Side-chain changes in a minibinder for a Crp/Fnr family regulator

The target was a Crp/Fnr family transcriptional regulator from Pseudomonadota, possibly a single domain of it: MNPNPISADERRLLKRLRALGPAERETLLAFADFLAARAEPSSRPPAVAREPRPVPRPEQESVVGAIKRLSQSYDMLERDVLLHETSALMSAHVLQGRSAHAVIDELEALFARHYHDYRARIAAQD

The starting design was a helical minibinder of 64 residues: RSAEEMIEAMERLFEQHIDESDGDDARLVRRLMDTHLDELRDGSDEEAFRSAAKALAIFILNLR

Backbone model:
């Protein structure tokens, strides 16, 4: 079924989809399926803040490994609020030559900051 | 840093941290990322690299 009316984002997506060749269209649709399968359903916000899950830290850790670990540990945080800063830190590691250790420290601070904001939002619901 | 060095670093990070259980999803993200990295090879455009980094970040943040 072709939706009508549709949002500006939906129109942009349909335009892009129609301009793609068959292989790229399949890739776009598969990536949409990947994201949808991992999205949490819309549900009521929890009444109680969830706590970070313990995830073992490896003895040596890459920037990508740290993002994976922190995402698993802070699974209550919305991915879209993390995306910009996370990608910026990955880019800083590769483009500006920042050490993995320094970038991982910043990643930990980033996730902790967003967790603090999450807890504040839950507390303010009262 | 040359474009090739940045591309190799990104590919190494992707390969080292996407395990076998992510099979089809990992191939999907690889294809999306490769499109952006090909643009980097063609023009050394920092924006193309940032786009590839965003694709990888989306994948990693949505693993679980």
């Amino acid at each position: 079924m072709n939706p009508n009316p549709i949002s500006a984002d939906e129109r942009r997506l349909l335009k892009r989809l129609r301009a793609l060749g068959p292989a790229e269209r399949e890739t776009l649709l598969a990536f949409a399926d990947f994201l949808a399968a991992r999205a949490e359903p819309s549900s009521r916000p929890p009444a109680v803040a969830r706590e970070p899950r313990p995830v073992p830290r490896p003895e040596q850790e890459s920037v990508v490994g740290a993002i994976k670990r922190l995402s698993q540990s802070y699974d209550m945080l919305e991915r879209d609020v993390l995306l910009h800063e996370t990608s910026a830190l990955m880019s800083a590691h590769v483009l500006q030559g920042r050490s993995a250790h320094a970038v991982i420290d910043e990643l930990e601070a980033l996730f902790a900051r967003h967790y603090h904001d999450y807890r504040a939002r839950i507390a303010a619901q009262d | 840093r040359s474009a090739e060095e940045m591309i190799e670093a990104m590919e190494r990070l992707f390969e080292q941290h996407i395990d076998e259980s992510d099979g089809d999803d990992a191939r999907l993200v690889r294809r999306l990322m490769d499109t952006h990295l090909d643009e980097l090879r063609d023009g050394s455009d920092e924006e193309a690299f940032r786009s590839a980094a965003k694709a990888l970040a989306i994948f990693i943040l949505n693993l679980r």

At the outset, the binder's first and third helices lay against a largely hydrophobic surface that included target V64, I67, L83, M90, V94 and L95. Its second helix met target T27, F31 and F34. All structures and binding effects here were computed, and none was measured in a laboratory. Each trial mutated the binder and was compared with the best design so far, called the reference.

Trial 1 made D25P/L32G in the second helix, and predicted binding was reduced. Binder D25 had formed a salt bridge with target R38, and binder L32 had rested on target T27 and F31. The variant could not be placed with confidence. Proline and glycine remove those side chains and can destabilize a helix, so either may have contributed.

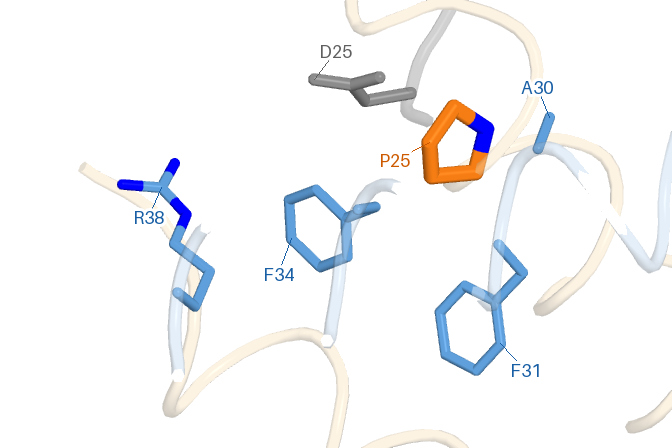
D25P near target F31, F34 and R38, with the old side chain gray, the new one orange and target residues blue. Only one of the repeated predictions is pictured each time, with dashes for its possible hydrogen bonds; some don't hold up in repeat predictions, and the text doesn't count them.

Trial 2 introduced I58F in the third helix. The modelled interface improved, and this became the reference. The isoleucine had touched target F31 and L83, whereas the phenylalanine kept only L83. Binder N62 gained target R79, but other contacts went, including a salt bridge from binder R64 to target E40. An aromatic ring may suit the leucine surface, though the contacts alone did not explain the gain.

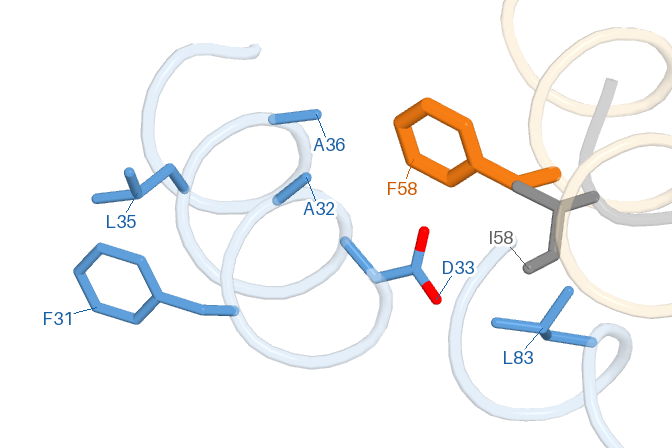
I58F with target F31, L35 and L83.

With A57M in trial 3, computed binding went down. The alanine had sat against target S87, in the third helix's contact face, and the methionine variant had no reliable pose. Perhaps the longer side chain lacked room.

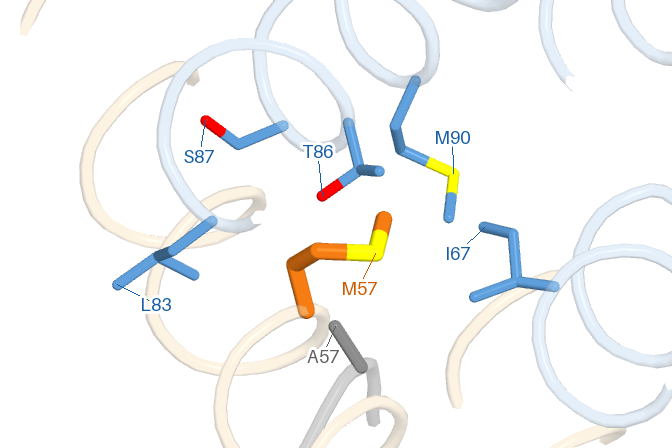
A57M among target L83, T86, S87 and M90.

Trial 4, D24R, left predicted binding essentially unchanged, and the reference stayed. Neither side chain at this second-helix position touched the target steadily, which may explain why reversing the charge mattered so little.

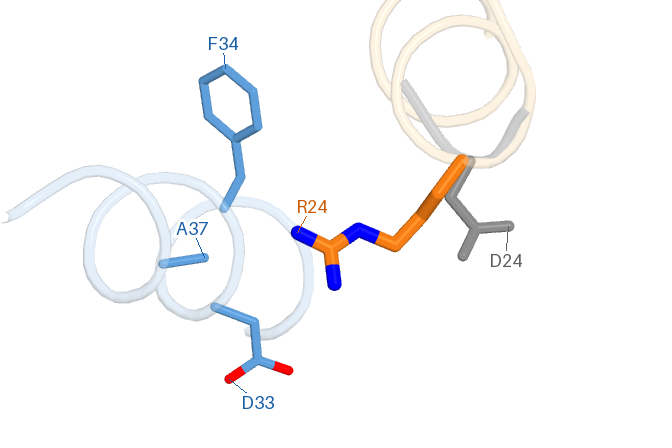
D24R near target D33, F34 and A37, with the old binder overlaid on the new pose.

Trial 5 tried A57L, which was far inferior by the score. The alanine's contact with target S87 gave way to an uncertain pose. Leucine is hydrophobic like its predecessor, so its bulk was the likelier problem.

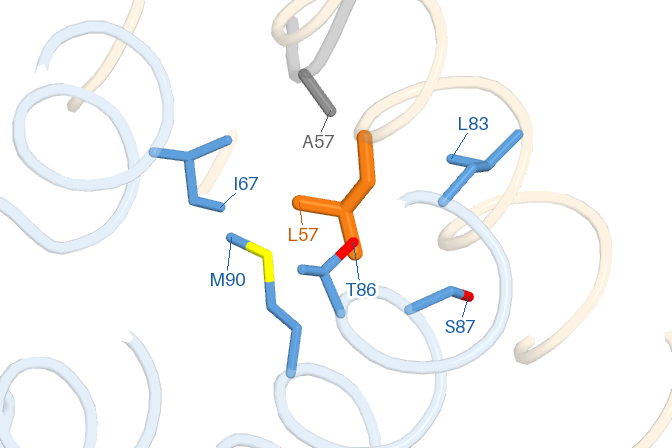
A57L with target L83, T86, S87 and M90.

In trial 6, L56A, the modelled interface deteriorated. This third-helix leucine had leaned on target M90, and without it the binder's position was unclear. Trimming it probably removed useful hydrophobic cover from the methionine.

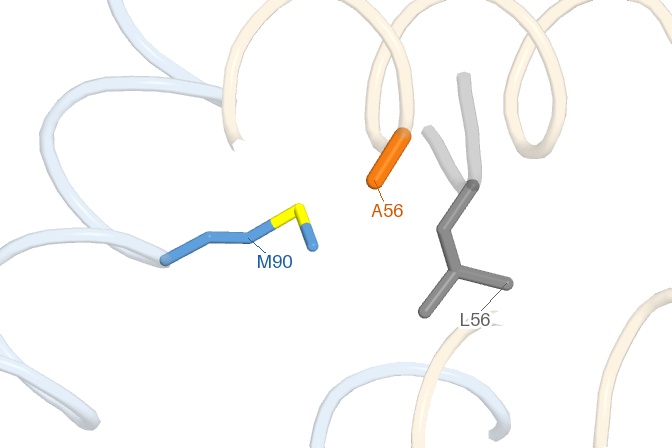
L56A beside target M90.

Trial 7 made M10V in the first helix and reduced predicted binding. The methionine had no stable target contact, yet the variant's placement became doubtful. An effect on the binder's own packing was possible, but the contacts offered no explanation.

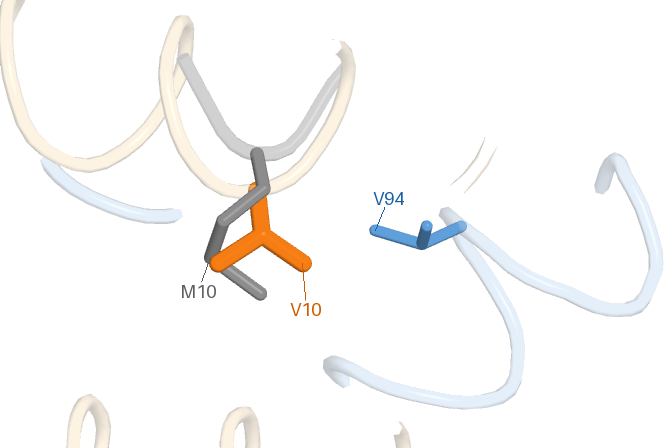
M10V near target V94.

Trial 8 put E47F into the third helix, and computed binding went down. Neither side chain engaged the target. Elsewhere, binder L13 traded target V64 for V94, and binder Q16 reached target S62. The ring apparently added hydrophobic surface with no partner to bury it.

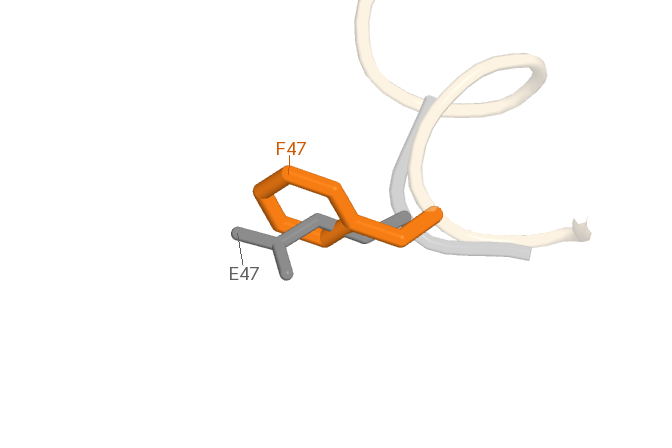
E47F, with the old binder overlaid on the new pose and no target residue close enough to draw.

Trial 9 combined A9M/R27N/E47R and was inferior by the score. Binder position 9, in the first helix, touched target V94 before and after, while the other two positions stayed off the interface. A salt bridge between binder E20 and target K68 disappeared, although a potentially repulsive approach of binder R64 to target R79 did too. No single mutation could be blamed.

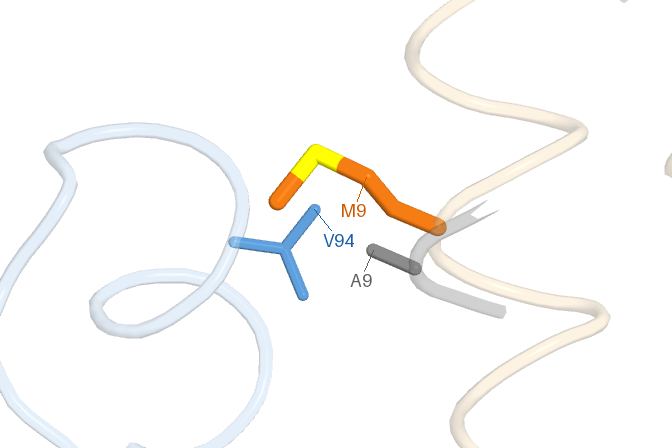
A9M beside target V94.

For K54W in trial 10, predicted binding was sharply reduced. This third-helix lysine had lain along target L83 and S87, and the tryptophan variant found no convincing pose. A lysine can pack with its slender carbon chain while keeping its charge in water, which a broad, rigid ring cannot imitate.

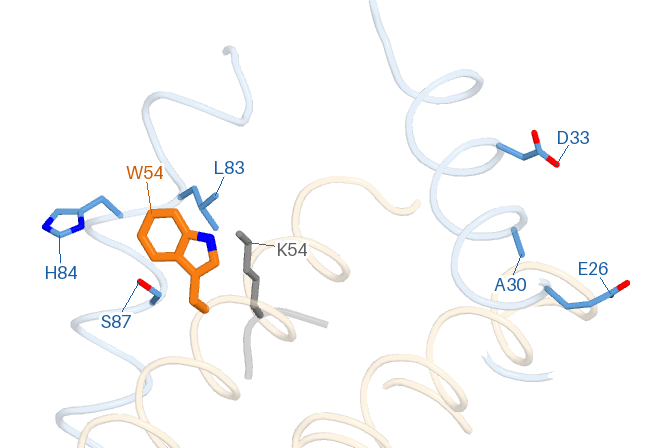
K54W with target L83, H84 and S87.

Trial 11 paired L56M/A57R, and the modelled interface deteriorated badly. The original residues had met target M90 and S87, respectively, but the new complex was too uncertain to assign contacts. A long, charged arginine fitted the suspicion of crowding at binder position 57, although its effect was not isolated.

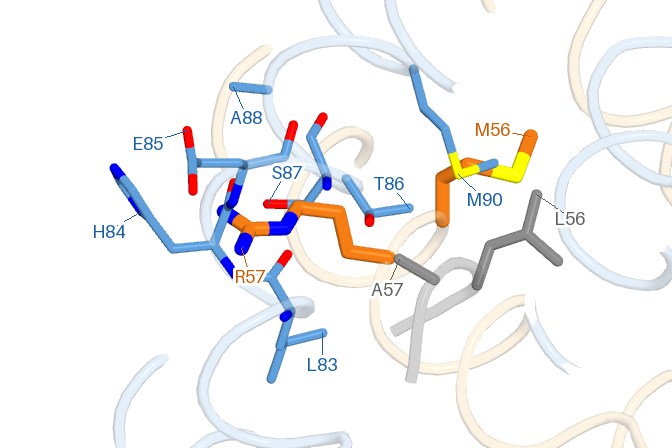
L56M/A57R near target T86, S87 and M90, with the variant overlaid on the earlier pose.

Trial 12, E20W/F58M, lowered computed binding. Binder E20, in the first helix, had paired with target K68, and binder F58 had covered target L83. With both the charge and the phenyl ring replaced, no dependable pose emerged. Either change could have been responsible.

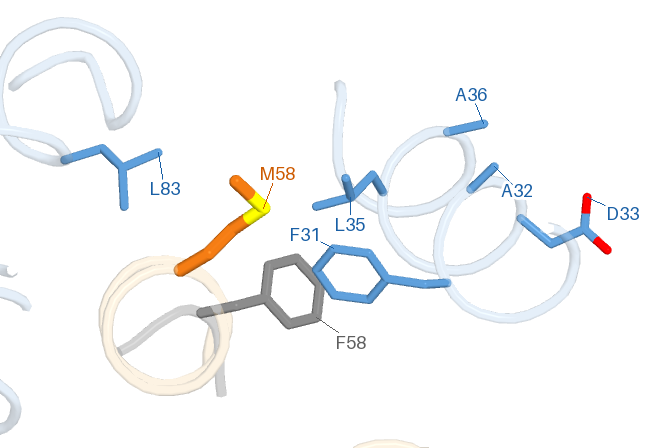
F58M with target F31, L35 and L83.

After T35M in trial 13, predicted binding was about the same, and the mutation was not kept. This second-helix position had no lasting target contact in either form. Binder L28 regained target F31, without evident benefit.

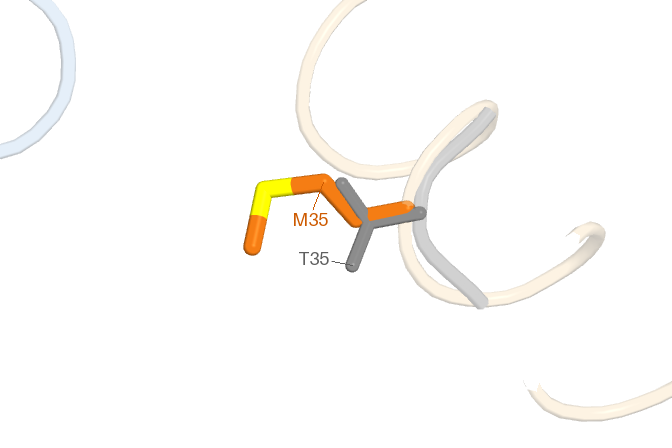
T35M, with the old binder overlaid on the new pose and no target residue within drawing range.

Trial 14 made A9V/R27N/E39V and was much inferior by the score. Only binder A9 had touched the target, at V94, and the variant's pose was unresolved. Valine and asparagine favor helices less than the residues they replaced, so the binder's fold may have suffered.

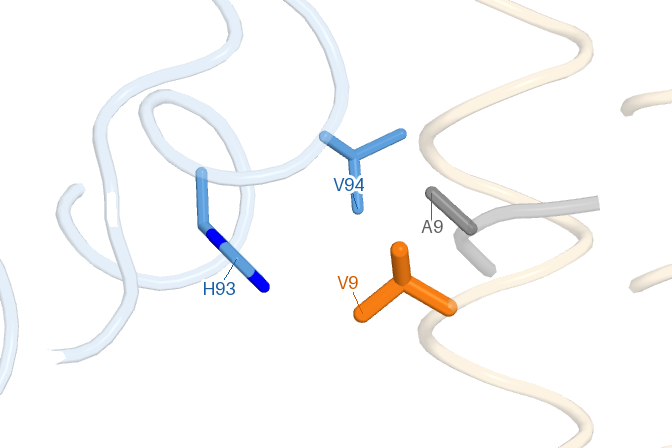
A9V near target H93 and V94, with the variant overlaid on the earlier pose.

Trial 15 introduced F59M in the third helix. Computed binding went up, making this the new reference. The phenylalanine no longer had a steady partner by this stage, whereas the methionine reached target F31, perhaps because a flexible chain could settle against that ring. Binder L13 and Q16 also picked up target V63 and S62, respectively.

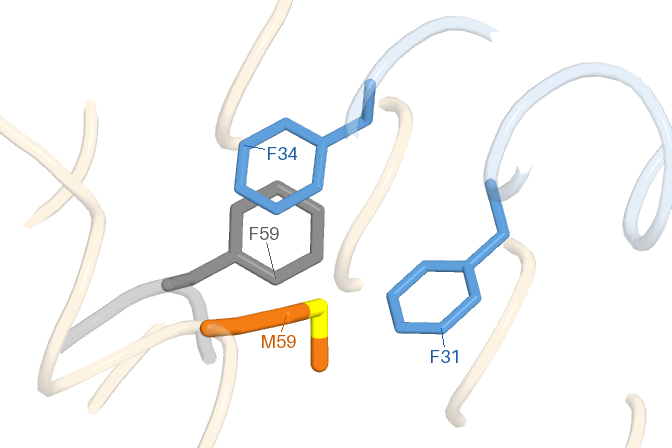
F59M with target F31 and F34.

With E20K/L32V in trial 16, predicted binding improved, and both mutations were carried forward. In the reference, binder E20 had made a backbone hydrogen bond with target K68. The lysine instead lay against target G65 and K68, presumably through its carbon chain, since the charges were alike. Shortening binder L32 gave up target F31. The pair's contributions could not be separated.

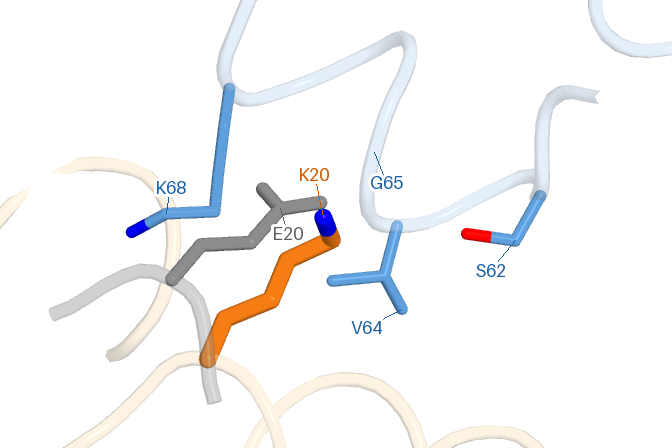
E20K with target V64, G65 and K68.

Trial 17 tried L13N, and computed binding fell steeply. This first-helix leucine had nestled against target V63, M90 and H93, and the variant could not be positioned reliably. A shorter, polar amide was probably a poor match for that mostly nonpolar patch.

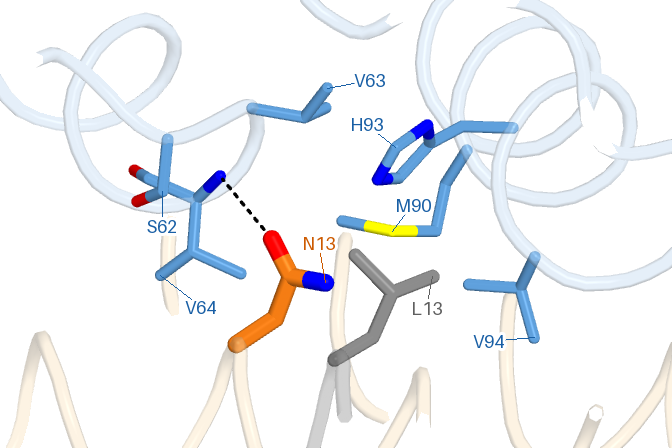
L13N among target V63, V64, M90 and H93.

Trial 18 combined L28A/A57V/L63S. The modelled interface improved, and the variant became the reference. Where binder A57 had touched target S87, valine reached L83, T86, S87 and M90. Binder position 28 let go of target T27, and the serine in the binder's tail only grazed target K68. Binder A53 and L61 gained target M90 and I67, respectively, while the first helix lost some contacts. Compact valine plausibly filled a space too tight for leucine or methionine, but it was never tested alone.

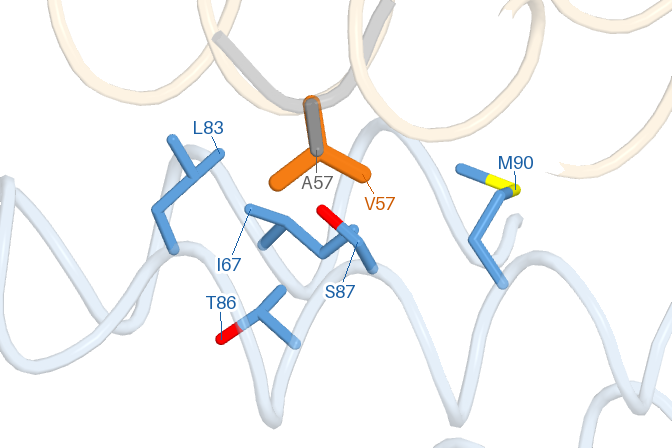
A57V among target L83, T86, S87 and M90.

Trial 19 made V57H, which greatly reduced predicted binding. The valine's fit among target L83, T86, S87 and M90 was replaced by an uncertain pose. A larger, polar ring again suggested a tight space, and the valine stayed.

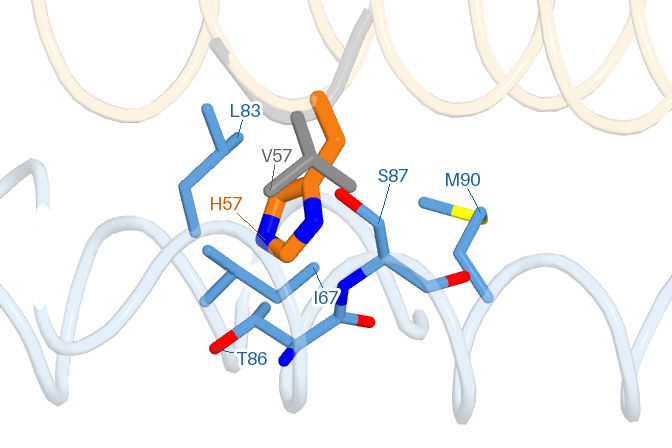
V57H near target L83, T86, S87 and M90, with the variant overlaid on the earlier pose.

The best design came from trial 18 and carried E20K/L28A/L32V/A57V/I58F/F59M/L63S. It was far superior to the start by the score, and its predicted interface was confident. Its sequence was: RSAEEMIEAMERLFEQHIDKSDGDDARAVRRVMDTHLDELRDGSDEEAFRSAAKALVFMILNSR

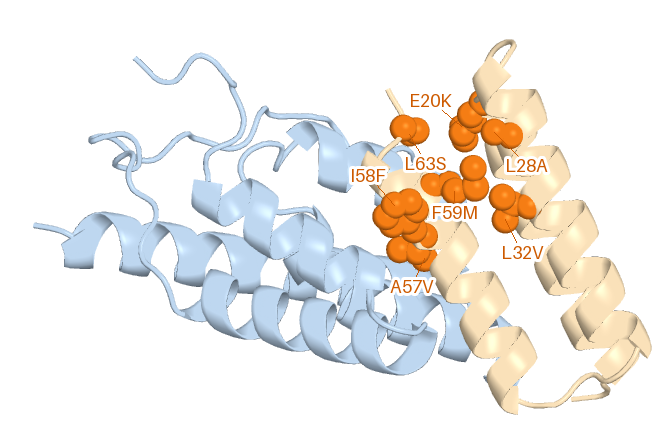
The final complex, with the target pale blue, the binder pale orange and the side chains that differ from the start as orange spheres.

Taken together, the predictions favored hydrophobic packing by the binder's first and third helices. They favored leucine at binder position 13 against target V64, M90 and H93, and a small side chain at 57, with valine in the best design. Around target L83, they favored a slender lysine at binder 54 and phenylalanine at 58. Binder I60 and L61 covered target I67 and its surroundings, and binder M6, E46, F49 and R50 met target L95, though none of these was varied. Methionine at binder 59 was also preferred, as were the original M10 and L56, despite their lack of steady contacts in the final model.

The predictions disfavored bulk at binder 54 or 57, a polar residue at 13, and the proline and glycine pair in the second helix. Changing a lone position that had no target contact usually brought no computed gain.